# Substitutions in an antibody Fv against an anti-sigma factor antagonist

The target is an anti-sigma factor antagonist from Micromonospora.

Target sequence: MPVIRVGGDLAYTTASPLRSEIDRELQAGPATLVLDFANLQFIDSTGLSIIVHTWREGLRDGVTLRLRAVPRFLETILDMTGVTNLLARSTSGDAPLGTEPDGQPTVTA

Starting Fv, with the heavy and light chains each numbered sequentially: VH: EVQLVQSGAEVKKPGESLKISCKGSGYTFTDYRIGWVRQMPGKGLEWMGIIRLKYGIIRYSPSFQGQVTISADKSITTAYLQWSSLKASDTAMYYCARSDKSSPTGAFDLWGQGTLVTVSS VL: DIVMTQTPLSSPVTLGQPASISCRSSQSVVDIFGYTSLSWLQQRPGQPPRLLIYEASKRDSGVPDRFSGSGAGTDFTLKISRVEAEDVGVYYCMQTFQVPFTFGGGTKVEIK

Every structure and outcome here is a computed prediction, and none has been tested by experiment.

## Design 1: light F33S

Problem: Does light F33S weaken the predicted interaction between the binder and the target?

Solution: Yes, it is predicted to weaken it greatly. Light F33 rests against target V52, and with serine there the Fv has no reliable placement on the target. A small polar side chain probably cannot cover the hydrophobic surface that the ring covers. The starting Fv remains the parent sequence, the best so far and the basis for the next design.

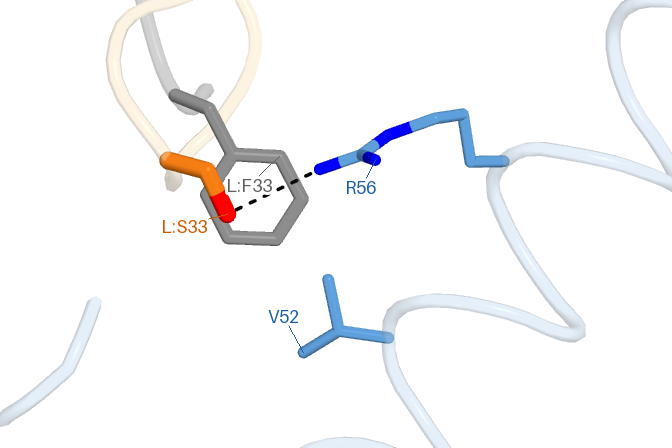
Light F33S beside target V52 and R56, with the old side chain in gray, the new one in orange and the target's residues in blue. Only one of the repeated predictions is pictured each time, with dashes for its possible hydrogen bonds; some don't hold up in repeat predictions, and the text doesn't count them.

## Design 2: heavy K101P

Problem: Imagine a binder that differs from the parent sequence only by heavy K101P. How would its predicted affinity compare?

Solution: Its predicted affinity is much higher. Heavy K101, in CDR-H3, only grazes target E57, and proline only grazes target H53 and E57, so the contacts do not explain the gain. Proline may steady the loop, or a long, positive side chain may simply be unwelcome here. Heavy K101P joins the parent sequence.

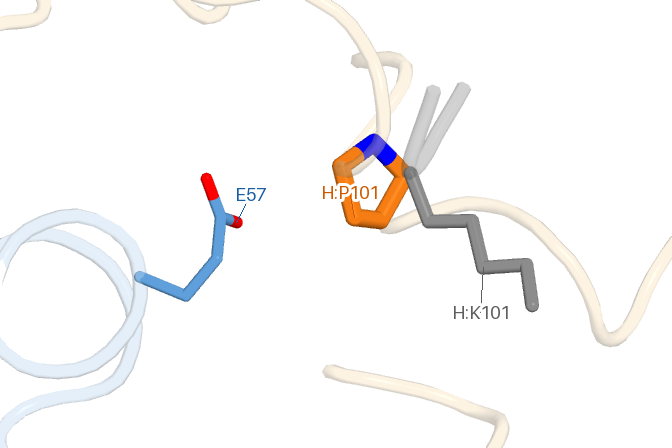
Heavy K101P beside target E57.

## Design 3: light I32L

Problem: Is it true that light I32L would leave predicted binding unaffected?

Solution: Yes, predicted binding is essentially unaffected. Light I32, in CDR-L1, lies on a nonpolar patch formed by target V52, G82, V83 and L86. Leucine gives up V52 but keeps the rest, and its similar size and hydrophobicity presumably make it a fair exchange. The parent sequence keeps isoleucine.

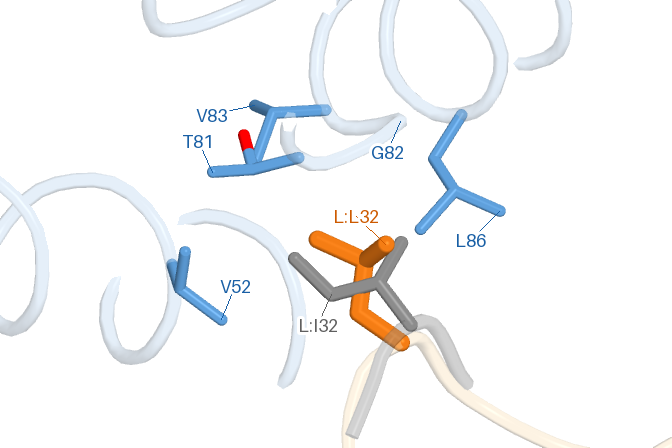
Light I32L among target V52, G82, V83 and L86.

## Design 4: heavy I57V and light I32V

Problem: Do heavy I57V and light I32V together weaken the modelled interaction?

Solution: Yes, the modelled interaction is far weaker. Each substitution trims one carbon from a side chain. Heavy 57 keeps target G29 but loses D61, while light 32 keeps target L86 but loses V52, G82 and V83. Looser packing is a plausible cause, although the cost cannot be divided between the two sites. Neither substitution is kept.

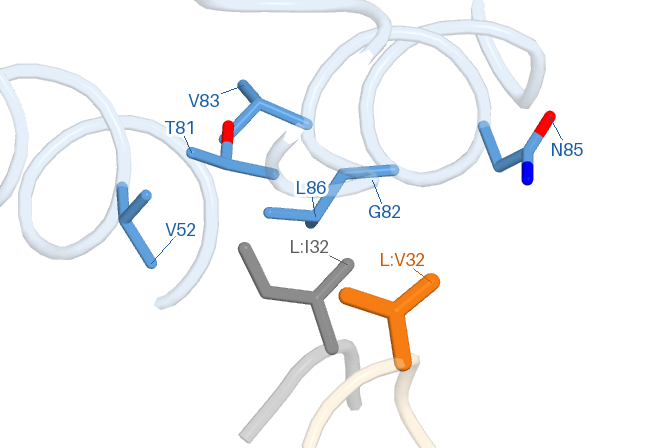
Light I32V with target V52, G82, V83 and L86.

## Design 5: heavy P101R and light F33W

Problem: Suppose the parent sequence takes on both heavy P101R and light F33W. How would its expected affinity compare?

Solution: Expected affinity is much lower, and no dependable bound arrangement emerges. Arginine returns a long, positive side chain to heavy 101, near target H53 and E57, where lysine also fares poorly. Tryptophan may be too bulky for the place where light F33 meets target V52. Either or both could be responsible, and both are set aside.

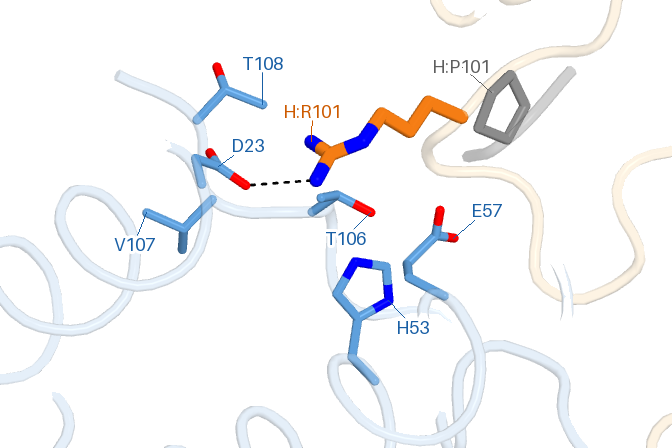
Heavy P101R with target residues including D23, H53 and E57.

## Design 6: light S28K

Problem: Is it true that light S28K would make no difference to computed binding?

Solution: Yes, computed binding stays about the same. Light S28 only brushes target R89, and lysine makes no lasting contact with the target. At this edge of the interface, the flexible side chain can probably turn toward solvent and avoid the arginine's like charge. The parent sequence is unchanged.

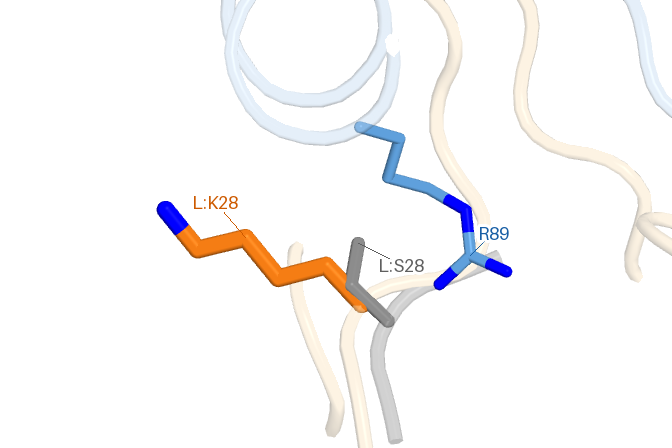
Light S28K and target R89.

## Design 7: light S28D

Problem: Does the opposite charge, light S28D, weaken the predicted interaction?

Solution: No, the predicted interaction is essentially unaffected. Where serine hardly reaches target R89, aspartate forms a salt bridge with it. An exposed ion pair often gains little more than it pays to shed water, which may be why serine, lysine and aspartate all fare alike. The parent sequence keeps serine.

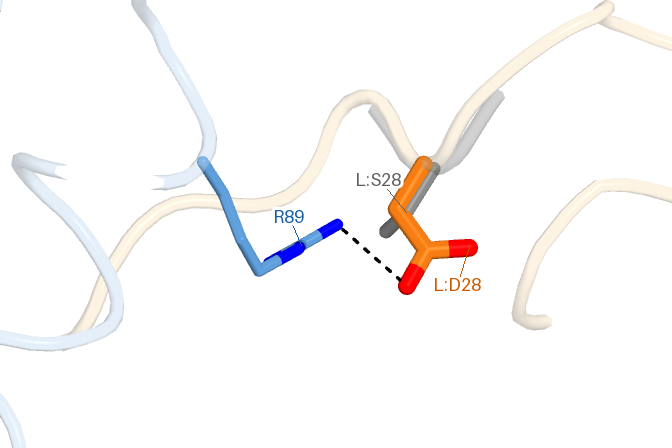
Light S28D and target R89.

## Design 8: heavy R52Q

Problem: Picture the parent sequence with heavy R52Q as its only substitution. How would its modelled affinity compare?

Solution: Its modelled affinity is lower. Heavy R52, in CDR-H2, lies against target D61 and forms a salt bridge with it. Glutamine preserves the touch but, being neutral, cannot make the ion pair. This suggests that charge matters at this acidic part of the target. Arginine stays.

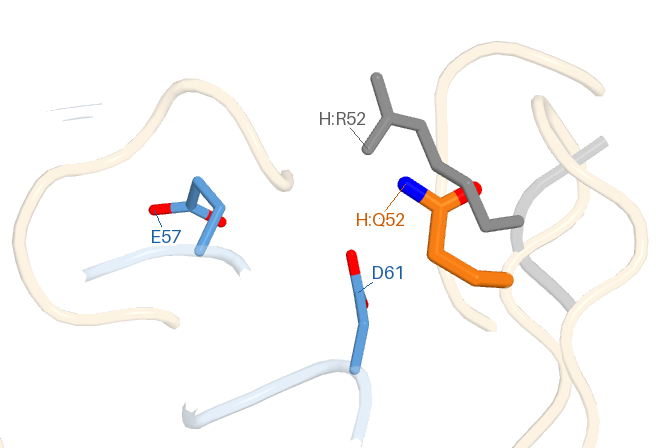
Heavy R52Q beside target E57 and D61.

## Design 9: heavy P101S

Problem: Is it true that heavy P101S would leave predicted binding where it is?

Solution: Yes, predicted binding is roughly unchanged. Proline skims target H53 and E57, and serine skims only E57. Elsewhere, light I32 loses its contact with target V83 at no evident cost. Since flexible serine does about as well as proline, the gain in design 2 probably owes more to removing lysine than to stiffening the loop. The parent sequence keeps proline.

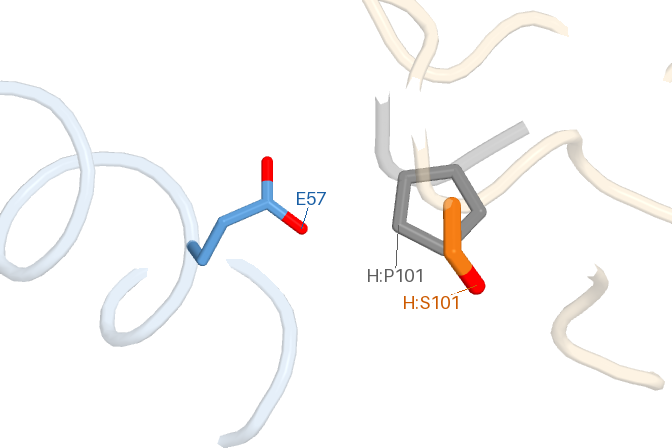
Heavy P101S beside target E57.

## Design 10: light I32L and light Q98P

Problem: Does pairing light I32L with light Q98P weaken the computed interaction?

Solution: Yes, the computed interaction weakens sharply, and the Fv's position becomes uncertain. Light I32L alone is tolerated, so suspicion falls on Q98P or on the combination. Light Q98, in CDR-L3, leans on target L59, and its neighbour, light V99, makes a backbone-to-backbone hydrogen bond with the same residue. Proline restricts backbone geometry and may pull this stretch out of register. Neither substitution is carried forward.

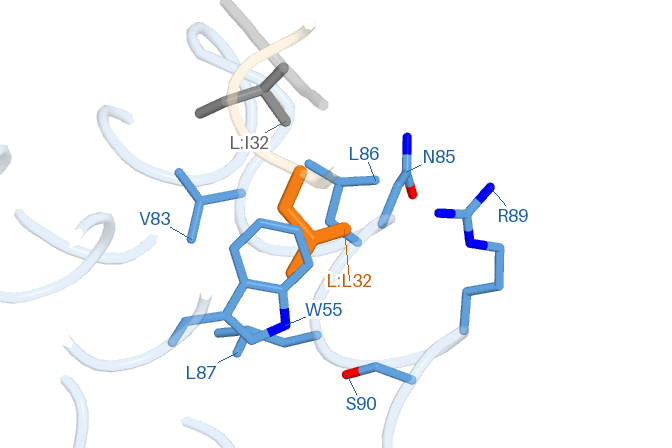
Light I32L, with the variant laid onto the parent sequence's pose, near target W55, V83, L86 and R89.

## Design 11: heavy P104I and heavy G106W

Problem: Imagine heavy P104I and heavy G106W together in CDR-H3. How would predicted affinity compare with that of the parent sequence?

Solution: Predicted affinity is far lower, with no well-defined complex. In the parent sequence, the backbone of heavy P104 hydrogen-bonds to target R60, and heavy G106 lies just within reach of that arginine. Replacing proline may reshape the loop, and tryptophan may not fit where glycine does, but the two effects are not separated. Both substitutions are dropped.

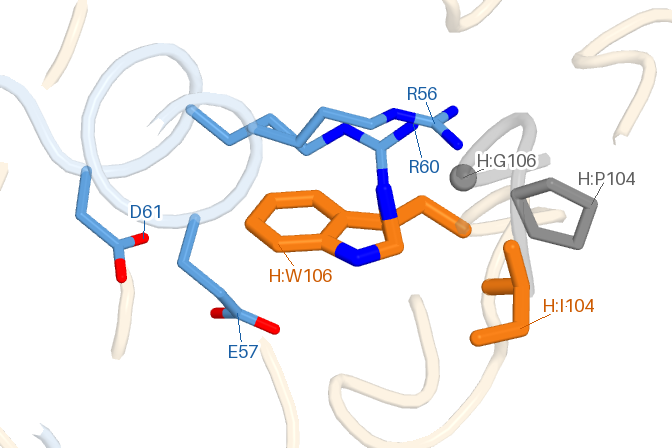
Heavy P104I and G106W with target R56, E57, R60 and D61.

## Design 12: heavy R33N and light Q98I

Problem: Is it true that heavy R33N with light Q98I would leave expected binding unaffected?

Solution: No, binding is expected to drop steeply, and the Fv cannot be placed with confidence. Heavy R33, in CDR-H1, forms salt bridges with target E57 and D61 and lies against R60. Short, neutral asparagine is unlikely to do that work. However, branched isoleucine might also disturb the contact between light 98 and target L59, so neither takes the blame alone. The parent sequence stands.

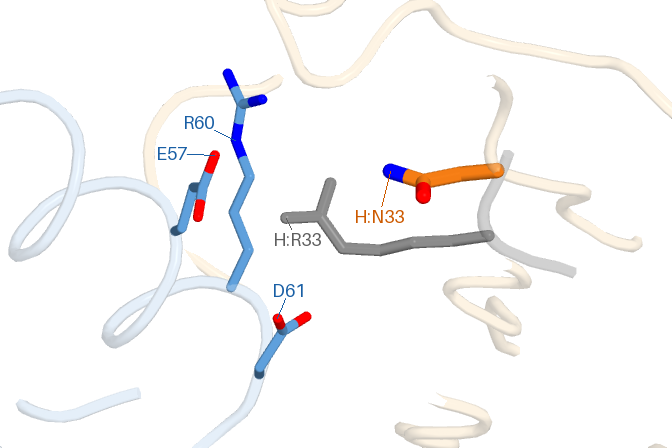
Heavy R33N with target E57, R60 and D61.

## Design 13: heavy K54Y and heavy D109Y

Problem: Do heavy K54Y and heavy D109Y weaken the modelled interaction?

Solution: Yes, the modelled interaction is much weaker. Heavy K54 forms a salt bridge with target D23, whereas tyrosine makes only glancing contact with D23 and Q27. Heavy 109 has no persistent target contact as either residue. The lost ion pair is the visible explanation, though an indirect effect of D109Y on the shape of CDR-H3 remains possible. Neither is kept.

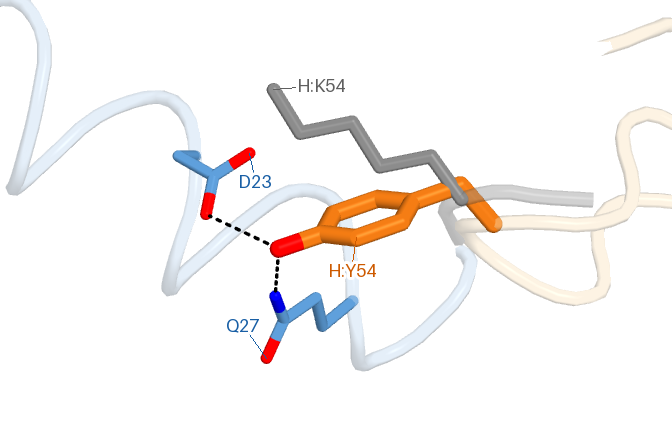
Heavy K54Y beside target D23 and Q27.

## Design 14: light D31R

Problem: Consider a binder that differs from the parent sequence only by light D31R. How would its computed affinity compare?

Solution: Its computed affinity is much lower, and no trustworthy binding geometry remains. Light D31 sits against target W55 and forms a salt bridge with target R56. Arginine reverses the charge and adds bulk, probably replacing attraction with repulsion and crowding. The parent sequence retains aspartate.

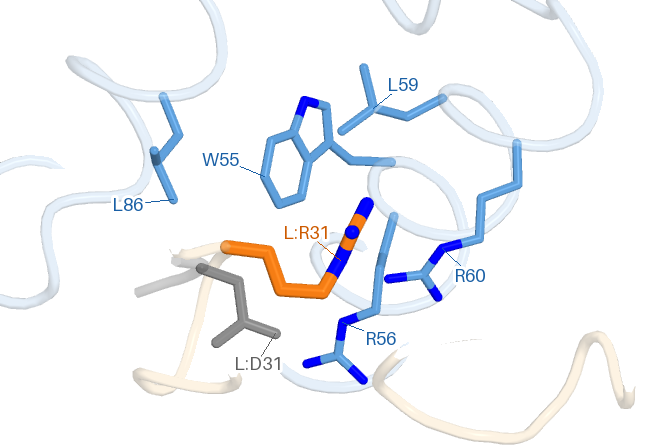
Light D31R, with the variant laid onto the parent sequence's pose, near target W55, R56, L59 and R60.

## Design 15: heavy Y55L and heavy T105D

Problem: Is it true that heavy Y55L with heavy T105D would have no effect on predicted binding?

Solution: No, predicted binding drops. Leucine at heavy 55 still touches target D23 and L26, but lacks tyrosine's hydrogen bond to D23 and its contact with Q27. Nearby, heavy K54 loses its salt bridge to target D23, and heavy I57 loses target G29. Heavy 105 only grazes target R60, before and after.

There are gains as well: heavy R59 meets target D61 and hydrogen-bonds to the backbone of target G29, and the backbone of heavy S103 bonds to target R60. These apparently fail to offset the losses around D23, although the new charge at heavy 105 may also contribute. Both substitutions are left behind.

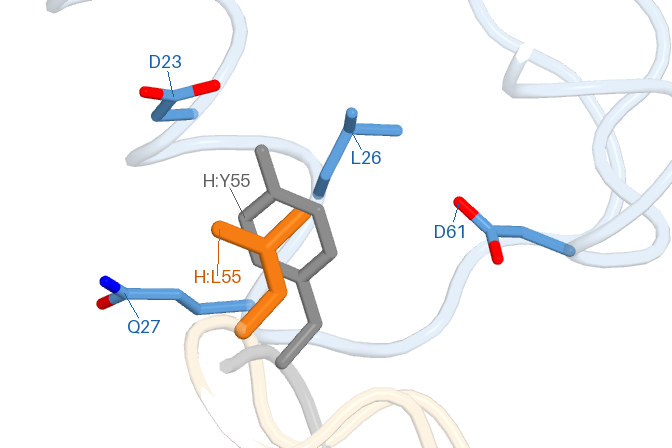
Heavy Y55L with target D23, L26 and Q27.

## Design 16: light F97S

Problem: Does light F97S weaken the predicted interaction?

Solution: No, the predicted interaction is about the same. Light F97, in CDR-L3, lies across target W55, L59 and R89, while serine merely brushes L59 and R60. The contacts do not explain why losing the ring costs so little, a reminder that a side chain can touch the target without being needed. The parent sequence keeps phenylalanine.

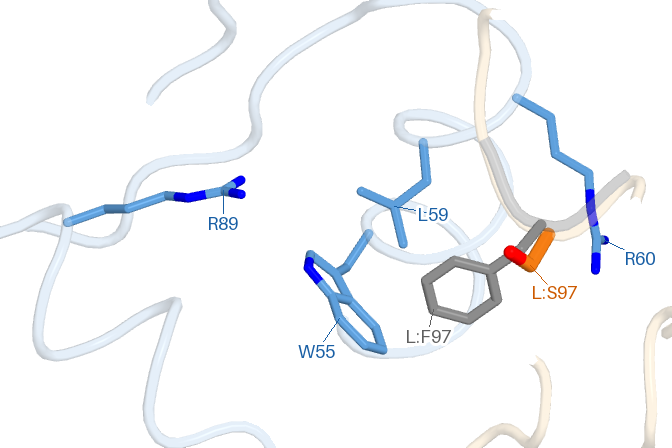
Light F97S with target W55, L59, R60 and R89.

## Design 17: heavy T105S and light I32P

Problem: Imagine adding heavy T105S and light I32P to the parent sequence. How would predicted affinity compare?

Solution: Predicted affinity is higher. Heavy T105 scarcely meets target R60, but S105 hydrogen-bonds to it through its own backbone. Proline at light 32 keeps target V83 and L86 and trades V52 and G82 for W55. In addition, light F33 gains contact with target S49, and heavy R33 gains a hydrogen bond to the backbone of target E57. Both loops may seat more comfortably, though neither substitution is tested alone. Both join the parent sequence.

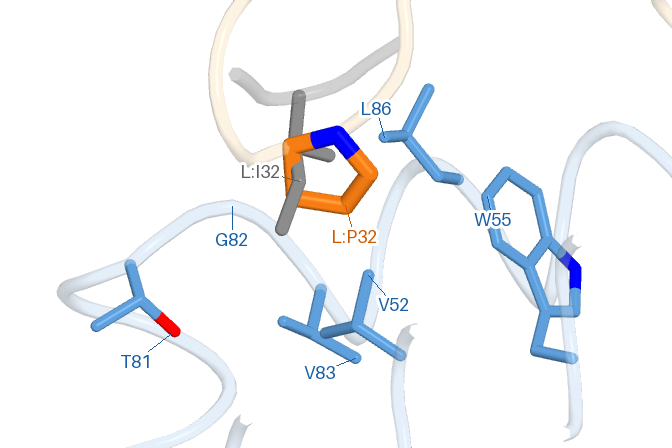
Light I32P among target V52, W55, G82, V83 and L86.

## The resulting Fv

Design 17 is the best of the series. It carries heavy K101P, heavy T105S and light I32P, and is predicted to bind far better than the starting Fv, with a confidently modelled interface.

Its sequence: VH: EVQLVQSGAEVKKPGESLKISCKGSGYTFTDYRIGWVRQMPGKGLEWMGIIRLKYGIIRYSPSFQGQVTISADKSITTAYLQWSSLKASDTAMYYCARSDPSSPSGAFDLWGQGTLVTVSS VL: DIVMTQTPLSSPVTLGQPASISCRSSQSVVDPFGYTSLSWLQQRPGQPPRLLIYEASKRDSGVPDRFSGSGAGTDFTLKISRVEAEDVGVYYCMQTFQVPFTFGGGTKVEIK

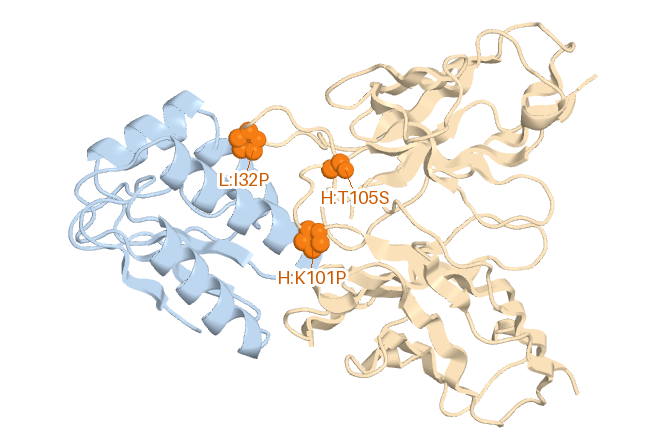
The whole final complex, with the target in pale blue, the binder in pale orange and the side chains that differ from the start as orange spheres.

## What does this target want from a binder?

The predictions favor matched charges: arginines at heavy 33 and 52 facing the target's E57 and D61 patch, lysine at heavy 54 facing target D23, and aspartate at light 31 facing target R56. Tyrosine at heavy 55 adds packing and a hydrogen bond at D23. The evidence is cleanest for heavy 52 and light 31, each changed on its own.

They also favor hydrophobic cover from CDR-L1, with phenylalanine at light 33 against target V52, and isoleucine, leucine or proline at light 32 against target V83 and L86. The best design pairs that proline with serine at heavy 105. It holds target R60 through the backbones of heavy 104, heavy 105 and light 96, and target L59 through the backbone of light 99, so loop shape probably matters here. Heavy 101 does well as proline or serine, while light 28 and 97 tolerate the substitutions tried.

The predictions argue against a long, positive side chain at heavy 101, serine at light 33, loss of charge at heavy 52 and reversal of charge at light 31. With less certainty, because the substitutions come in pairs, they also disfavor proline at light 98, added bulk at heavy 104 and 106, and shortening heavy 57 and light 32 to valine.